Client: The target is a Rho-binding antiterminator from Flammeovirgaceae. What is its binding site like?

Consultant: It centres on a helix bearing acidic and nonpolar side chains, bordered by strand residues and by loops near both ends of the chain.

Client: Here is the target sequence: MDKIYQPINCSLYDYLEAAITKNETVQLLISVQEEKEQEIISKFKDLFTKKGEEFLVLENGSTIRLDQILFLNGINFKAQNYCSF

And here is the starting design, a 78-residue minibinder: NPLSKKQKKQVKEAKKIIDKILKKNKKKISKKKREKLRNIMYNEAEDAMRVVSSDDEEGIEKVEKRLVRMLERFLRYQ

How is each mutant judged?

Consultant: It is built on the best design so far, the reference, and compared with it. All structures and effects on binding are computed, not measured. Substitutions always refer to the binder.

Client: What happens with R66M and R69Q, both in helix 3?

Consultant: The mutant ranks far lower. In the reference, binder Arg66 touches target Ile20 and hydrogen-bonds to Thr21, while binder Arg69 forms salt bridges with Glu17 and Asp46 and bonds to the Leu47 backbone. Removing both charges beside this acidic patch may explain why no reliable binding arrangement is predicted.

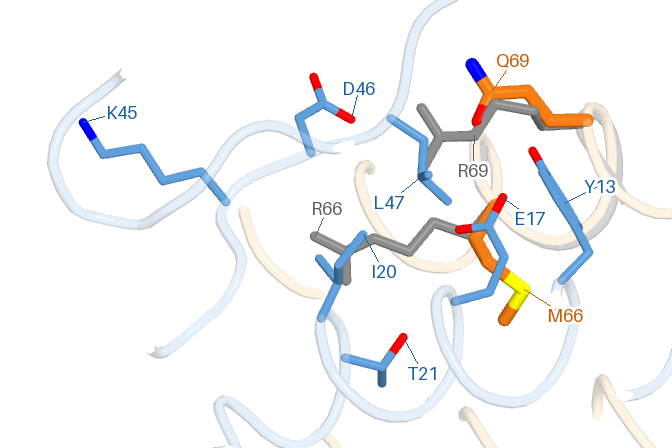
R66M and R69Q overlaid on the reference pose, with old side chains gray, new ones orange and target residues, including Glu17, Thr21 and Asp46, blue. Each close-up shows one of several predicted models, with close polar atoms joined by dashes; a bond that most other predictions lack is treated as absent in the text.

Client: And R73Q with F74M, further along that helix?

Consultant: It comes out far behind in the prediction. Binder Arg73 lies against target Tyr13, pairs with Glu54 and hydrogen-bonds to the Ile8 backbone; binder Phe74 meets Cys10, Cys83 and Phe85. The mutant's placement is uncertain, but shorter, neutral glutamine cannot supply that salt bridge.

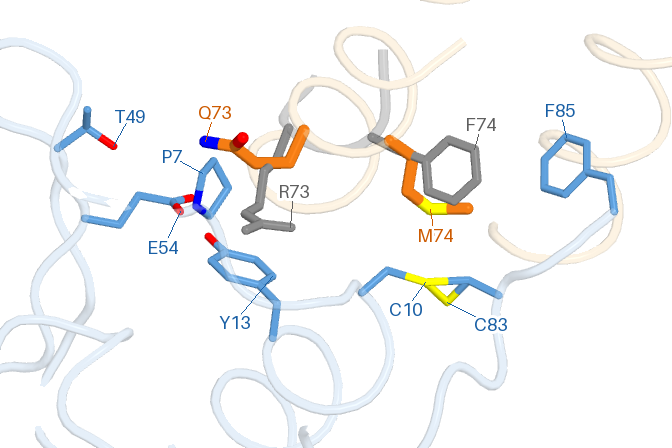
R73Q and F74M on the reference pose, near target Cys10, Tyr13, Glu54 and Phe85.

Client: What about V51L with R73L?

Consultant: This scores far below the reference, without a dependable pose. Leucine adds bulk where Val51, in binder helix 2, touches target Lys22, and at 73 it offers none of arginine's polar bonds. Either could be responsible.

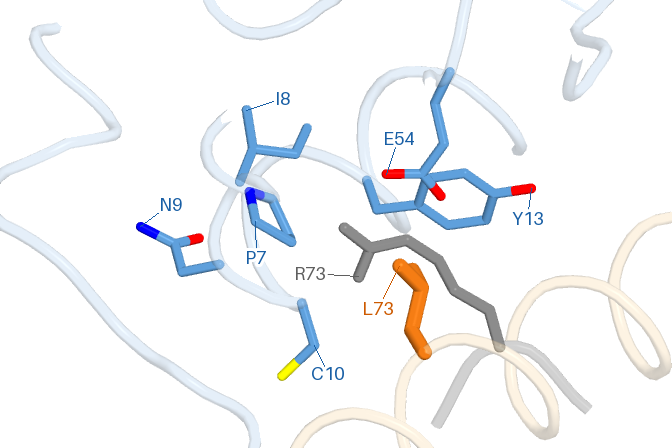
R73L on the reference pose, near target Ile8, Tyr13 and Glu54.

Client: How do L37Y and V51T fare in helix 2?

Consultant: They rank much lower. Binder Leu37 rests against target Phe85, and Val51 against target Lys22. Both substitutions add a hydroxyl to a nonpolar contact, which may be costly, though the modelled complex is too uncertain to show it.

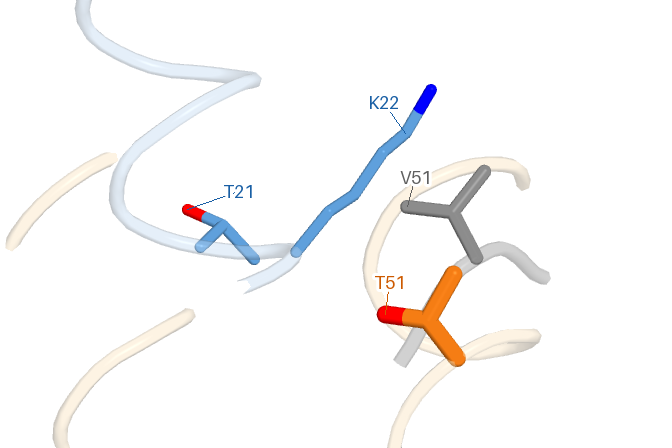
V51T beside target Thr21 and Lys22.

Client: And V51E with R73N?

Consultant: That pair falls far behind in the prediction. Glutamate could in principle pair with target Lys22, but no convincing complex emerges. Asparagine is probably too short to span target Ile8 and Glu54 as arginine does.

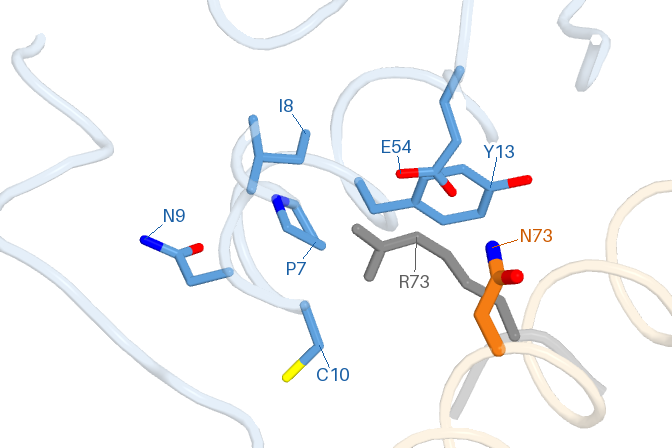
R73N overlaid on the reference, with target Ile8, Tyr13 and Glu54.

Client: What do R66E and M70G do?

Consultant: The mutant scores far lower, and its position is unresolved. Binder Met70, in helix 3, lies across target Asp14 and Glu17; glycine removes that side chain and tends to loosen helices. Glutamate at 66 may also be repelled by the nearby target acids.

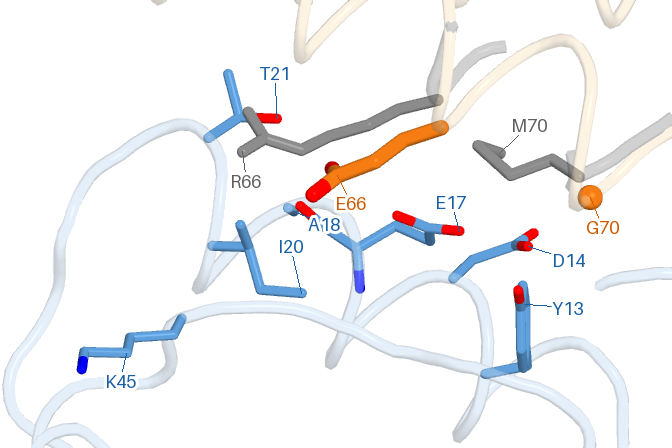
R66E and M70G on the reference pose, near target Asp14, Glu17, Ile20 and Thr21.

Client: How about K33R with M70Q?

Consultant: It ranks far below the reference. Lys33, in binder helix 2, touches target Phe85, and arginine preserves its charge. Glutamine may cover target Asp14 and Glu17 less well than methionine, but without a trustworthy pose the cause stays open.

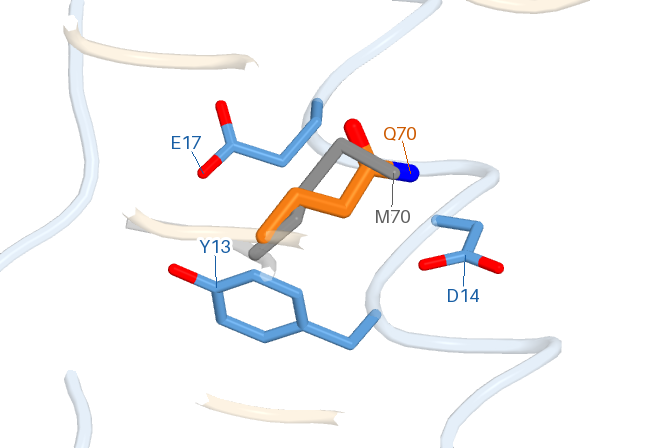
M70Q beside target Tyr13, Asp14 and Glu17.

Client: And R66S with R73E?

Consultant: This comes out far behind, with no settled placement. Serine probably cannot reach target Ile20 as arginine does, and glutamate at 73 would face target Glu54 with a like charge.

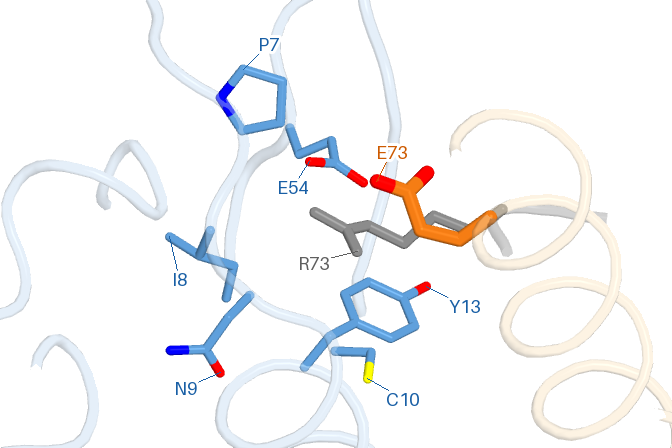
R73E superimposed on the reference, near target Tyr13 and Glu54.

Client: What follows from R69M with R73N?

Consultant: A much lower rank. The two arginines supply the salt bridges to target Glu17, Asp46 and Glu54, and neither replacement is charged. No reliable complex is predicted, and their shares of the loss cannot be separated here.

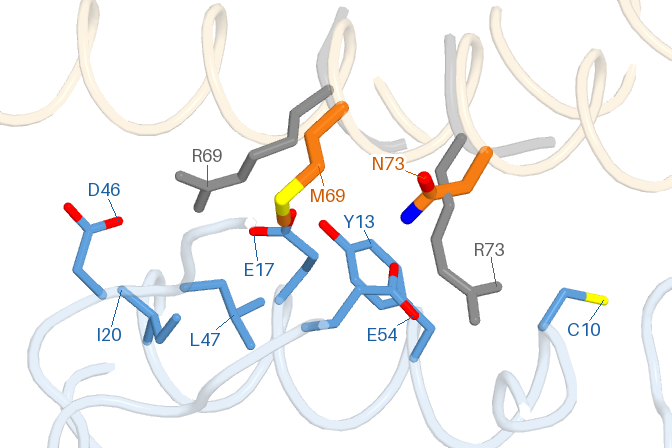
R69M and R73N on the reference pose, with target Glu17, Asp46 and Glu54.

Client: What about L37I and Y77D?

Consultant: They score far below the reference. Tyr77, in binder helix 3, sits against target Pro7, a typical pairing of rings that aspartate cannot reproduce. Isoleucine may also fit target Phe85 differently, but the new contacts are uncertain.

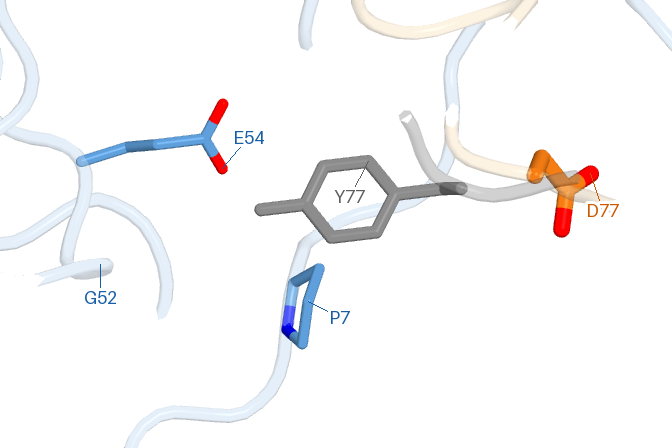
Y77D overlaid on the reference, near target Pro7, Gly52 and Glu54.

Client: And M70Q together with R73L?

Consultant: The mutant ranks far lower and lacks a credible pose. It gives up both the methionine over target Asp14 and Glu17 and the arginine bonded to Ile8 and Glu54, plausibly weakening neighbouring parts of the interface together.

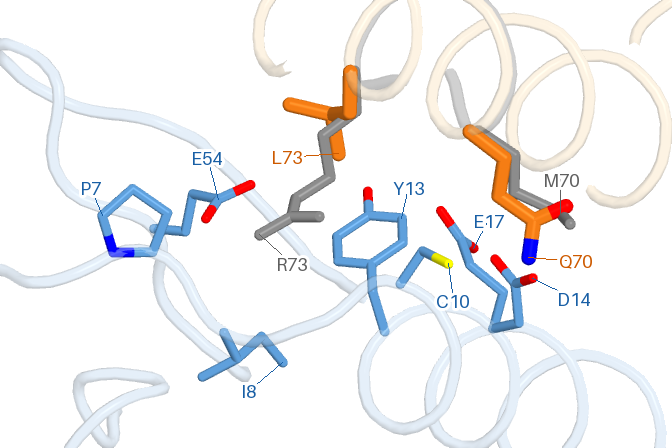
M70Q and R73L on the reference pose, near target Ile8, Asp14, Glu17 and Glu54.

Client: How does E44H with F74M do?

Consultant: It comes out ahead in the prediction and becomes the reference. Glu44, in binder helix 2, has no steady partner, whereas His44 touches and hydrogen-bonds to target Asp14. Binder Met74 keeps phenylalanine's contacts with Cys10 and Cys83 but loses Phe85. Replacing an acid with a hydrogen-bond donor near Asp14 plausibly helps, though neither substitution is tested alone.

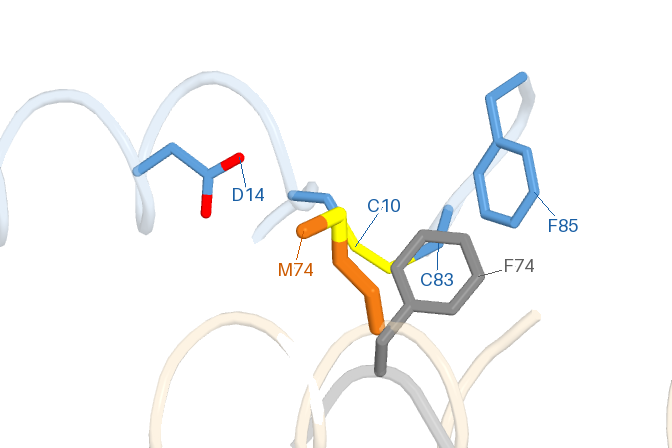
F74M among target Cys10, Asp14, Cys83 and Phe85.

Client: What about E64K and R69M, in helix 3?

Consultant: This ranks higher, so both are carried forward. Binder position 64 has no steady target contact before or after. Met69 only grazes target Tyr13 and Glu17, giving up arginine's bonds to those residues, Asp46 and Leu47. However, binder Arg66 drops its hydrogen bond to Thr21 and takes over the salt bridges with Glu17 and Asp46. That handover may make Arg69 dispensable, while Lys64 might suit the site's acidity from a distance.

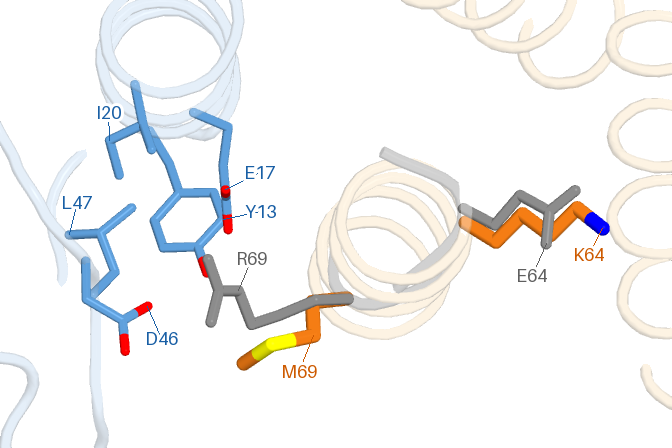
R69M and E64K, with target Tyr13, Glu17, Asp46 and Leu47.

Client: And A48L with M74R?

Consultant: The mutant scores above the reference and replaces it. In binder helix 2, Ala48 hardly reaches target Thr21, while Leu48 fits against both Ala18 and Thr21. Binder Met74, by now touching Cys10, Tyr82 and Cys83, gives way to an arginine that meets Cys10 and Phe85 and forms a salt bridge with Asp14. Elsewhere, binder Asp47 gains a salt bridge to target Lys22, and binder Ile40 loses target Tyr82. Fuller packing and better charge pairing may both contribute.

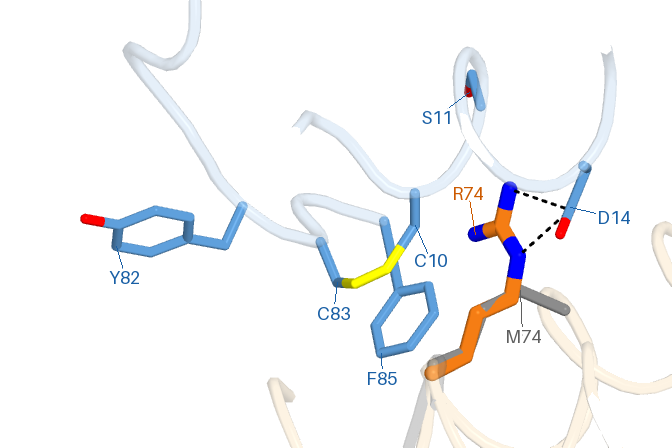
M74R among target Cys10, Asp14, Tyr82, Cys83 and Phe85.

Client: What happens with D47E and R73L?

Consultant: They come out far behind, with no dependable pose. Glutamate keeps the charge facing target Lys22 but lengthens the side chain. Leucine cannot make arginine's bonds to target Ile8 and Glu54, which seems the likelier cause given the earlier mutants.

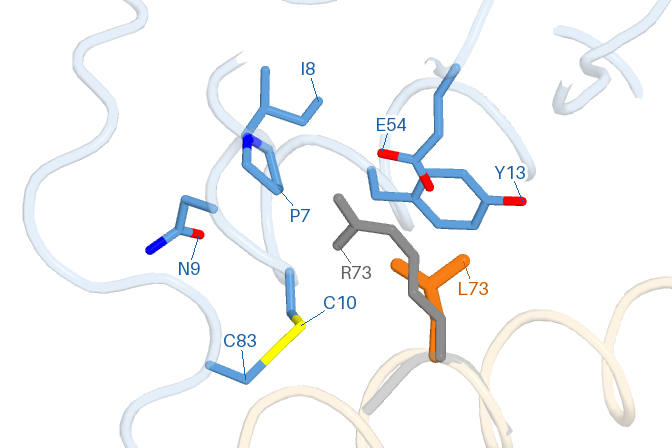
R73L superimposed on the reference, near target Ile8, Tyr13, Glu54 and Cys83.

Client: How about L48I with Q78F, at the binder's tail?

Consultant: It ranks lower. Binder Ile48 still touches target Ala18 and Thr21, and Phe78 meets target Phe85 as glutamine does. Binder Val63 and Met70 even gain contacts with Thr21 and Ala18, respectively, so the contacts do not explain the decline.

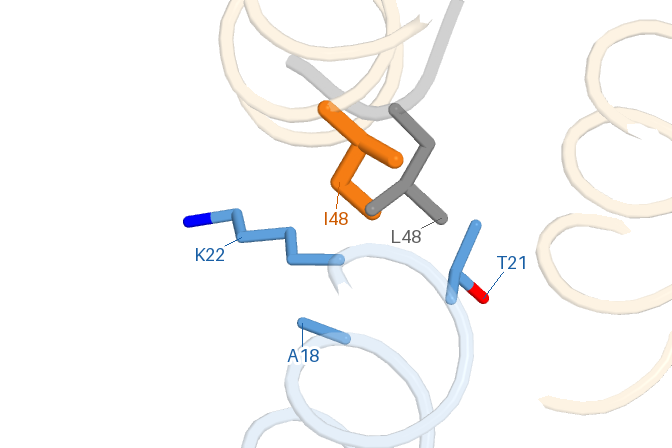
L48I beside target Ala18, Thr21 and Lys22.

Client: And R66Q with R73G?

Consultant: That scores far below the reference and cannot be placed reliably. Binder Arg66 now pairs with target Glu17 and Asp46, and Arg73 with Glu54, so these acids presumably lose their partners. Glycine may also destabilize helix 3.

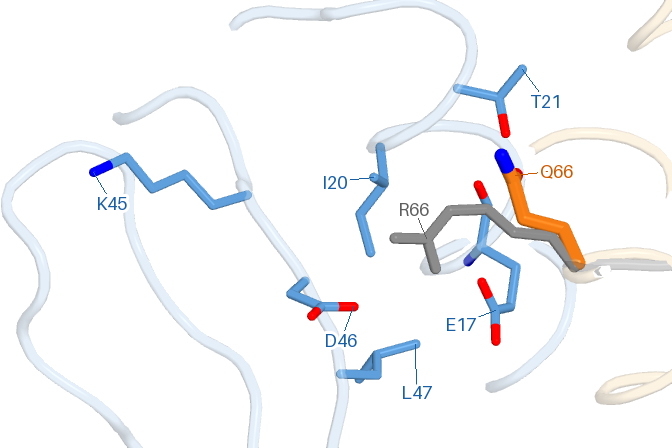
R66Q on the reference pose, near target Glu17, Ile20 and Asp46.

Client: What do R73W and Y77F give?

Consultant: A mutant far behind in the prediction, its pose uncertain. Tryptophan might lie against target Tyr13 but has no charge for Glu54. Phenylalanine keeps the ring that meets target Pro7 and Cys83, so it looks the milder change, although the lost hydroxyl could matter.

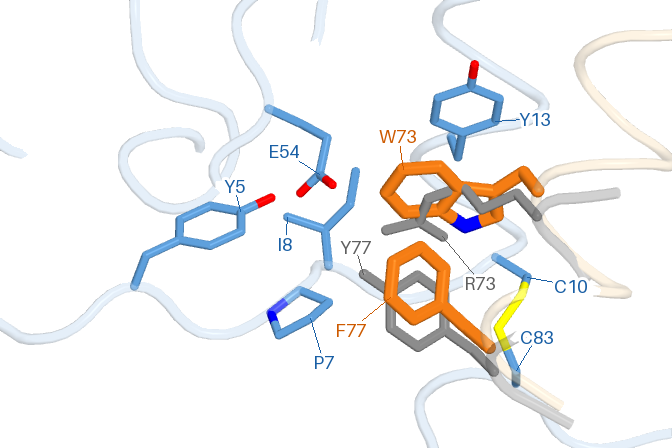
R73W and Y77F near target Pro7, Tyr13, Glu54 and Cys83.

Client: And L37M with H44N?

Consultant: It ranks about level, and the reference stays. Binder Met37 loses leucine's steady contact with target Phe85. Asn44 keeps the hydrogen bond to target Asp14 without histidine's packing, suggesting that a smaller donor can serve there.

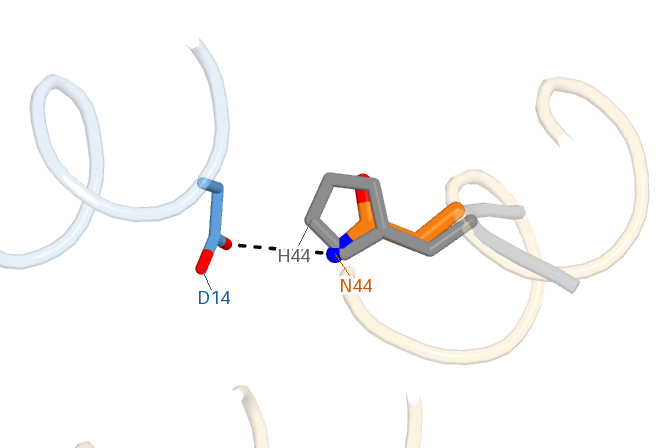
H44N beside target Asp14.

Client: Which design is best overall?

Consultant: The one carrying E44H, A48L, E64K, R69M and F74R, the last reached by way of methionine. It ranks far above the start, and its interface is predicted with confidence.

Its sequence is: NPLSKKQKKQVKEAKKIIDKILKKNKKKISKKKREKLRNIMYNHAEDLMRVVSSDDEEGIEKVKKRLVMMLERRLRYQ

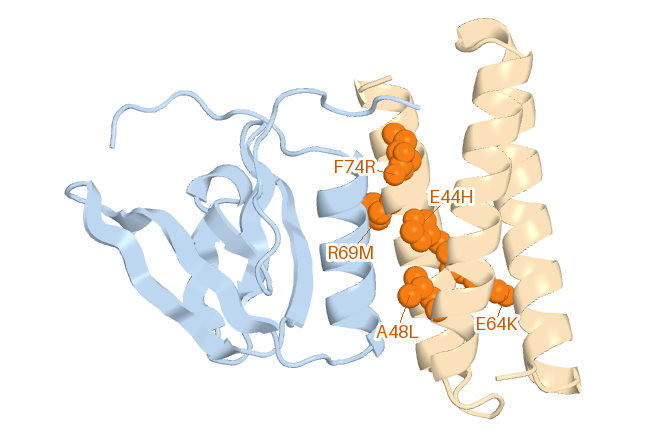
The final complex, with the target pale blue, the binder pale orange and side chains that differ from the start as orange spheres.

Client: So what does this target want from a binder?

Consultant: The predictions favor long, positive side chains on helix 3 facing the target's acids: Arg66 for Glu17 and Asp46, Arg73 for Glu54 and the Ile8 backbone, and Arg74 for Asp14. On helix 2, they favor a hydrogen-bond donor at 44 for target Asp14, and the best design pairs Asp47 with target Lys22.

Packing surrounds these polar links. Binder Leu48 and Val51 cover target Ala18, Thr21 and Lys22; binder Met70 lies over Asp14 and Glu17; and binder Tyr77 meets Pro7 and Cys83. Binder Lys33, Lys36, Leu37 and Gln78 gather around target Phe85, although the Leu37 contact appears dispensable. So does arginine at 69, when Arg66 takes over its acidic partners.

The predictions argue most consistently against replacing Arg73, and also against replacing Arg66, Met70, Val51 or Tyr77. Every mutant altering one of these ranks far lower, but each carries a second substitution, so the importance of any single position remains an inference.